Target, a single-stranded DNA-binding protein from Bacteroidia: MLKLILSGALGNDAEVKEVGGSKVINFSVAVSMDYKDKDGKRVEKTEWVKAVMWRDQSSKIADYLKKGKKVLIEGVPESEGYQSKDGDIRSALTVKVKEVEFLN

Starting design, a 65-residue minibinder: SETIVIEVLGRPVTITRDGNEYTILVEDENGDSTPIFLFPDDDDLSDEEVARKIMRIILRRIANQ

Predicted complex (target, then binder):
Amino acid sequence: MLKLILSGALGNDAEVKEVGGSKVINFSVAVSMDYKDKDGKRVEKTEWVKAVMWRDQSSKIADYLKKGKKVLIEGVPESEGYQSKDGDIRSALTVKVKEVEFLN
Amino acid sequence: SETIVIEVLGRPVTITRDGNEYTILVEDENGDSTPIFLFPDDDDLSDEEVARKIMRIILRRIANQ
């Protein structure tokens, strides 16, 4: 079993695509990874995580998934490799969402 | 869909199940609530495990309010 738990803010309104009587919901979450360096100075760091879920067309969760909304998410992580437009190899962290708590 | 309302530690809690989707509303002292969504997969969690997870979520929300 592999699980990912994160909290952060949506970078954009969720994108909804209808597929065969279901909908696929995608959004990005900005996760603060701030830390203190050896001198005690705060260093700001943000990780971006892609979130995906499949829901019935009747589900209302997408109505809540708006830019800036703060969430706590639990799900199954998956890493993906892809090639950027410049030809560079990049990776992305995706979570297949099982739980969403809206914090604000 | 099925909806129940219970009281946990003096807080009204509304739980709605629609298919495999649970929506949990825990009222604060002002009567306001923000939803929690839970998507248990049919092959991963028993009814008892889902009920335990829902109670844990409720208690966590109350503790953080």

The site centres on target strand residues V97 to F102, which pair with the binder's fourth strand through backbone hydrogen bonds. Target M53, I61, Y64 and F102 offer hydrophobic surface, bordered by R55, while E74, E99 and E101 face the binder's helix. All structures and binding outcomes here are computed predictions, unsupported by any experimental measurement. Each trial modifies the template, meaning the best design so far.

## Trial 1: I36M/F37L/R61K

Binder F37 lies against target I61, Y64 and F102, while I36 and R61 both meet target E101. Predicted binding is weaker. The variant cannot be placed reliably, but leucine may cover the hydrophobic patch less well than a ring.

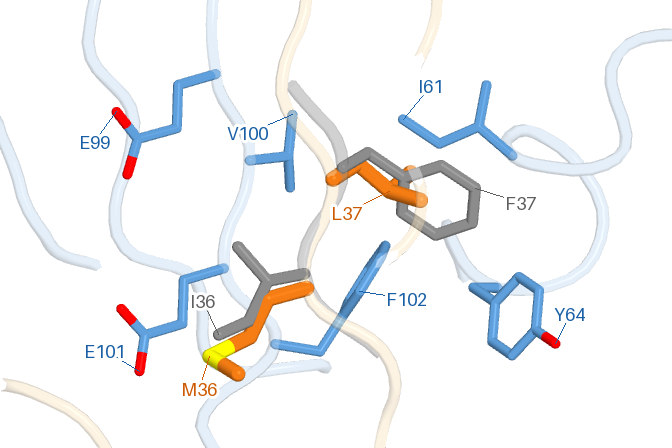
F37L and I36M on the template's pose near target I61, Y64, E101 and F102, with old side chains gray, new ones orange and target residues blue. Dashes in these pictures mark polar contacts in a single prediction; the description keeps to bonds found in a majority of the models.

## Trial 2: F39V/I57L/R60M

Strand residue F39 nestles among target M53, R55, I61, V97 and K98. On the helix, I57 touches target E99, and R60 forms salt bridges with target E99 and E101. The variant underperforms in silico. Its contacts are uncertain; lost bulk or lost charge could be responsible.

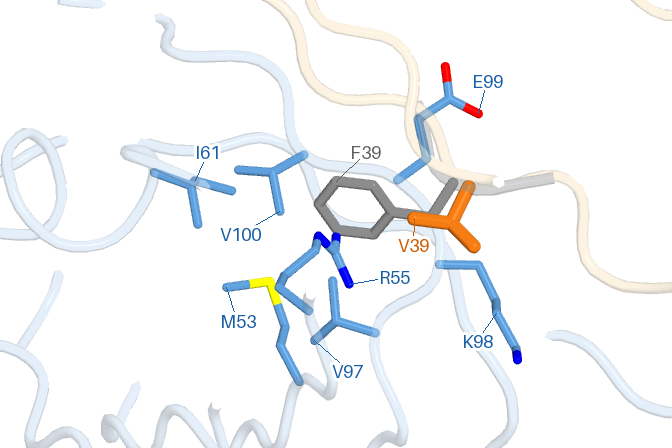
F39V among target M53, R55, I61 and V97.

## Trial 3: I36K/L38E/R61Y

I36 and L38 rest on target E101 and E99 respectively, and R61 pairs with target E101 and hydrogen-bonds to the F102 backbone. Predicted affinity is lower. No dependable pose emerges, though tyrosine's inability to form a salt bridge may contribute.

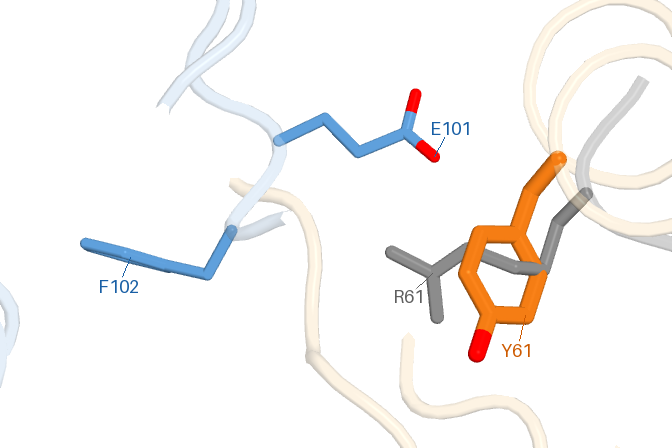
R61Y on the template's pose beside target E101 and F102.

## Trial 4: E21W/F37M/D41Q

E21, on the third strand, forms a salt bridge with target R55 and a hydrogen bond with S59. F37 covers the patch around target Y64, and loop residue D41 has no stable partner. These replacements weaken predicted binding. The geometry is unresolved, and losing either E21's charge or F37's ring is a plausible cause.

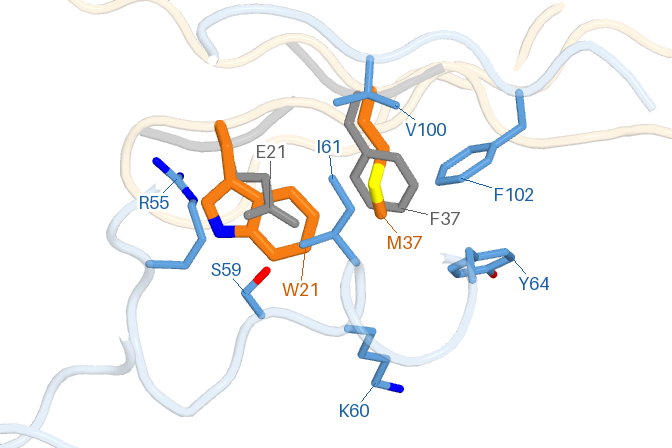
F37M and E21W on the template's pose near target R55, S59, I61 and Y64.

## Trial 5: N20K/E27K/F37W

In the binder's loops, N20 grazes target R55 and E27 makes no lasting contact; F37 sits on target I61, Y64 and F102. In silico, this combination underperforms. Without a trustworthy pose, the reasons are guesses: tryptophan may be too large, or K20 may repel target R55.

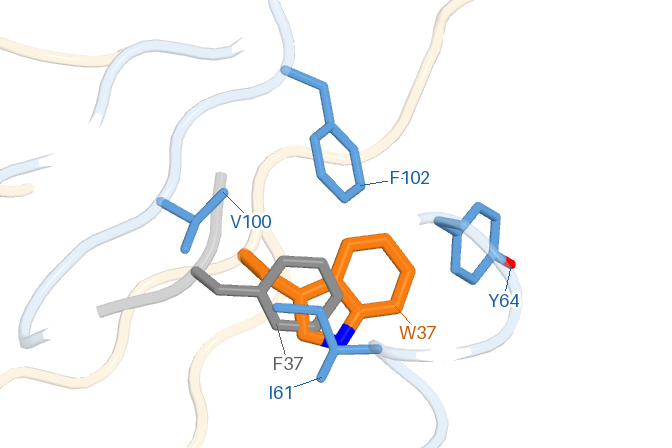
F37W beside target I61, Y64, V100 and F102.

## Trial 6: D18S/T34I/D41V

D18, on the second strand, brushes target S58, loop residue T34 skims target F102 and N104, and D41 is unengaged. The result is lower predicted affinity. Placement becomes uncertain, and the faint original contacts do not explain why.

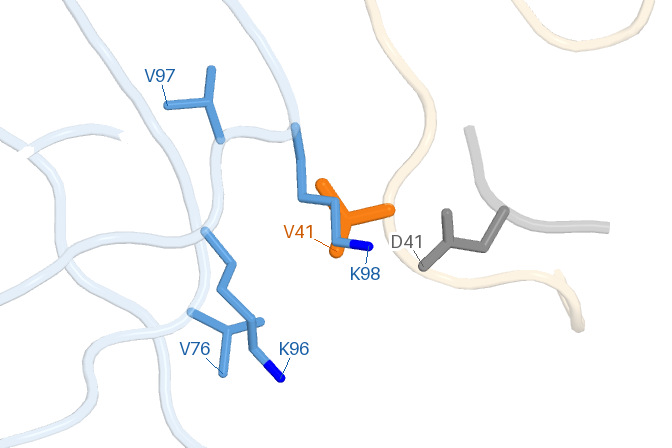
D41V on the template's pose near target K96, V97 and K98.

## Trial 7: D41N/R56L/I57T

D41 lacks a steady partner, while helix residues R56 and I57 respectively graze target E74 and lean on E99. Binding is predicted to be weaker. The new contacts cannot be read, but removing a positive charge near target glutamates may be costly.

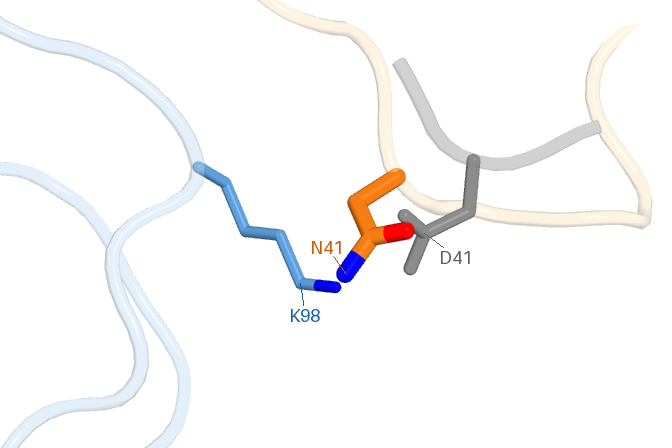
D41N on the template's pose near target K98.

## Trial 8: D32N/T34Q/K53R

Loop residue D32 holds no target contact, and T34 lightly meets target F102 and N104. Helix residue K53 pairs with target E74, close to the like-charged K3. This design underperforms the template in silico. It has no settled pose, and the contacts single out no cause.

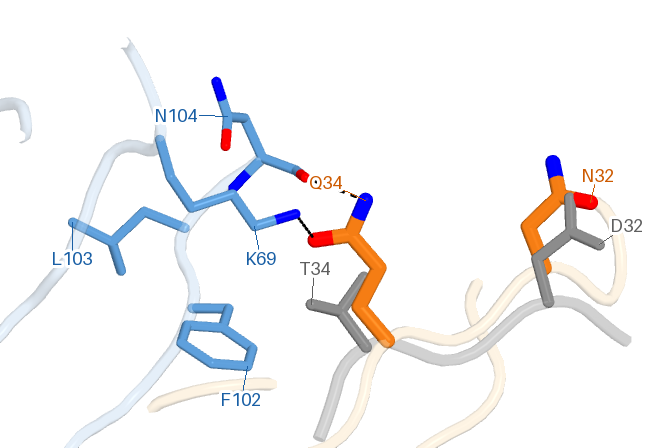
T34Q and D32N near target K69, F102 and N104.

## Trial 9: I36Y/F39L/K53Y

I36 touches target E101, F39 fills the space by target M53 and V97, and K53 bridges to target E74. Predicted affinity drops, so the starting design remains the template. The complex is poorly defined; a smaller side chain at 39 and lost charge at 53 may both matter.

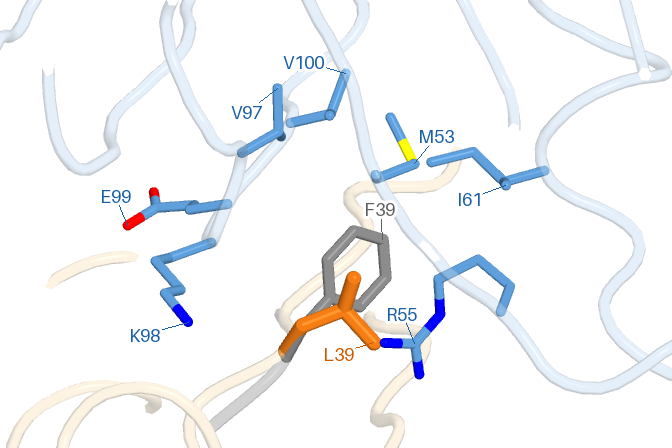
F39L on the template's pose among target M53, R55, I61 and V97.

## Trial 10: N20D/T23V/T34A

N20 and T34 make only glancing contact, the first with target R55 and the second with target F102 and N104. T23, on the third strand, has no regular partner. Predicted binding is much stronger, and this variant becomes the template.

D20 now forms a salt bridge and a backbone hydrogen bond with target R55, despite nearby target D56. A34 settles against target F102, E21 fits closer to target S59, and V23 stays unengaged. Charge pairing and closer packing probably help, although no replacement is tested alone.

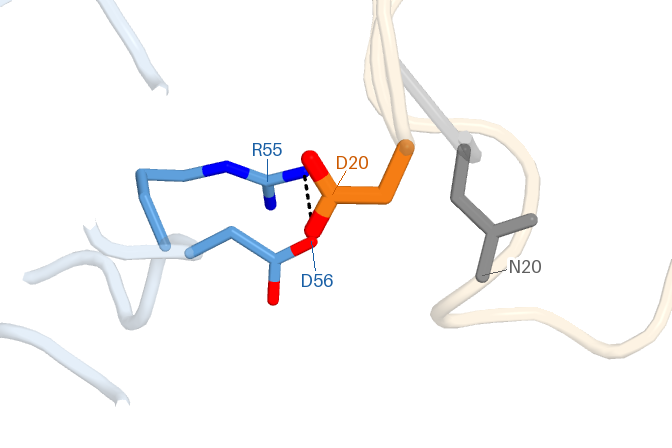
N20D beside target R55 and D56.

## Trial 11: D20P/D43N/R61V

D20 and R61 hold salt bridges to target R55 and E101 respectively, and loop residue D43 just reaches target K98. Predicted affinity is far lower. No reliable arrangement is found, plausibly because neither proline nor valine can sustain those bridges.

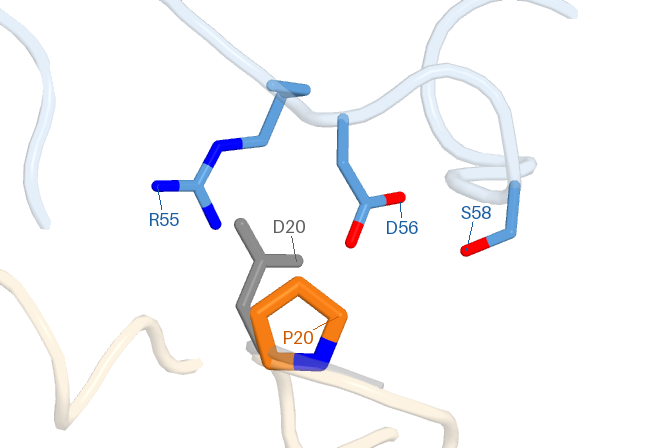
D20P near target R55, D56 and S58.

## Trial 12: F39L/D42Y/D43I

F39 occupies the pocket by target M53, while loop residues D42 and D43 brush target K98. The variant underperforms by a wide margin in silico.

L39 keeps the same neighbours and backbone hydrogen bond, Y42 still grazes target K98, I43 loses touch, and K53 gains a salt bridge to target E99. These contacts hardly explain so large a loss. Leucine may fill the pocket less fully, or the loop may need its negative charge.

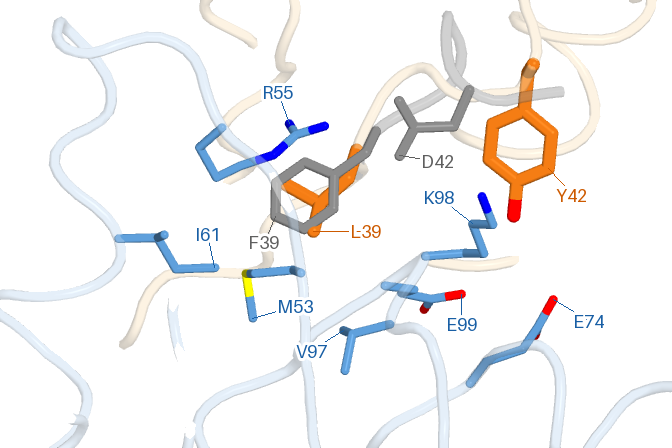
F39L and D42Y with target M53, R55, I61, V97 and K98.

## Trial 13: D20Y/A34T/F39Q

D20 pairs with target R55, A34 rests on target F102, and F39 sits in its pocket. Much weaker predicted binding follows.

Y20 disengages, and T34 hydrogen-bonds to the target F102 backbone while P35 loses its own bond there. Q39 bonds to the target W54 backbone but gives up target M53, I61 and V97. The new polar contacts apparently cannot repay the lost packing and salt bridge.

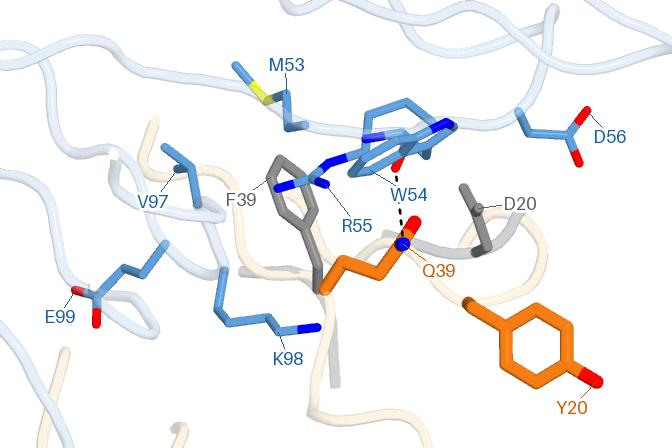
F39Q and D20Y with target M53, W54, R55 and D56.

## Trial 14: E21Q/A34S/I57Q

E21 engages target R55 and S59, A34 meets target F102, and I57 contacts target E99. Predicted affinity falls sharply. The pose is doubtful, but neutralizing E21 and making two packing residues polar could each contribute.

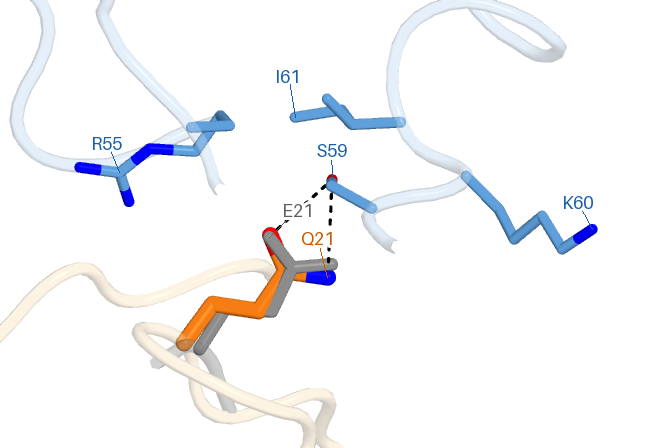
E21Q near target R55, S59, K60 and I61.

## Trial 15: D20N/E21N/F39D

D20 and E21 both pair with target R55, which also lines the pocket holding F39. In silico, the design underperforms severely. It cannot be positioned with confidence, perhaps because both acidic partners are gone and a charge is aimed at hydrophobic surface.

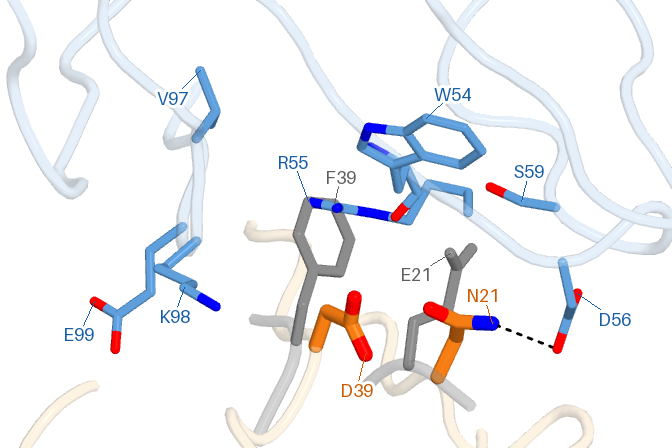
F39D and E21N with target R55, S59, V97 and K98.

## Trial 16: S33A/P40V/L45M

S33, P40 and L45 lie in binder loops, none in sustained contact with the target. The variant outperforms the template in silico, and its replacements are kept.

The new residues also stay off the target, but salt bridges appear from D41 to target R55 and from K53 to target E99. An indirect effect through loop shape seems likely, though it cannot be assigned to one replacement.

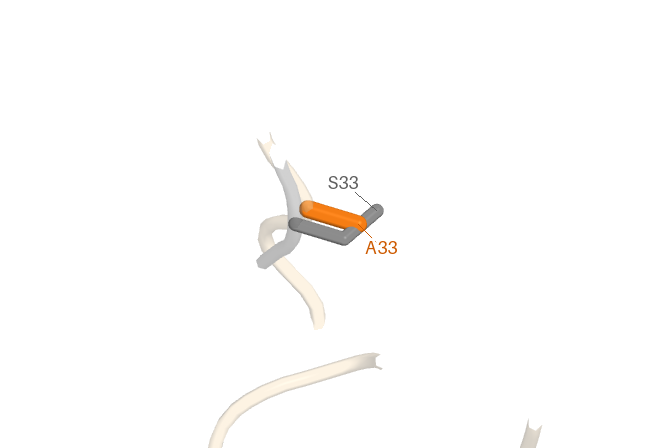
S33A, with no target residue close enough to be drawn.

## The resulting design

The best design overall carries N20D/T23V/S33A/T34A/P40V/L45M, with a confidently modelled interface and far stronger predicted binding than the start: SETIVIEVLGRPVTITRDGDEYVILVEDENGDAAPIFLFVDDDDMSDEEVARKIMRIILRRIANQ

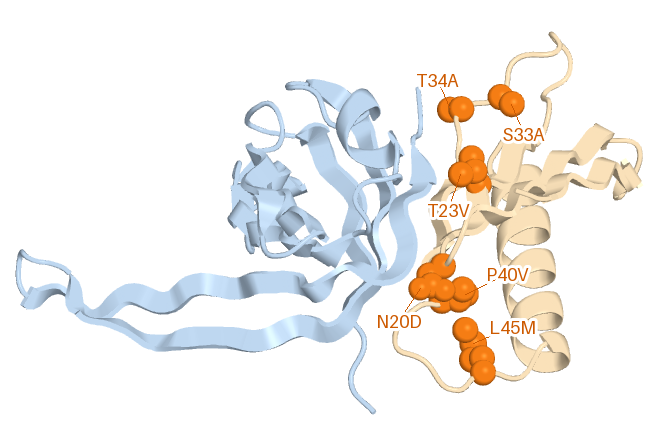
The final complex, with the target pale blue, the binder pale orange and side chains changed from the start as orange spheres.

The predictions favor a binder whose backbone at P35, F37 and F39 pairs with target F102, V100 and K98. Phenylalanines at 37 and 39 cover the hydrophobic surface, and a small alanine at 34 fits against target F102. I36 and I57 add nonpolar packing on target E101 and E99.

Around this core, they favor complementary charge. Acidic D20, E21 and D41 gather around target R55, although D20 retains only its backbone hydrogen bond in the final model, and D42 pairs with target K96 and K98. Basic K53, R60 and R61 answer target E74, E99 and E101.

Because replacements always come in groups, preferences at single positions remain inferences. With that limit, the predictions argue against exchanging either phenylalanine, making the packing positions polar, or stripping charge from the residues facing target R55, K98 and the glutamate cluster.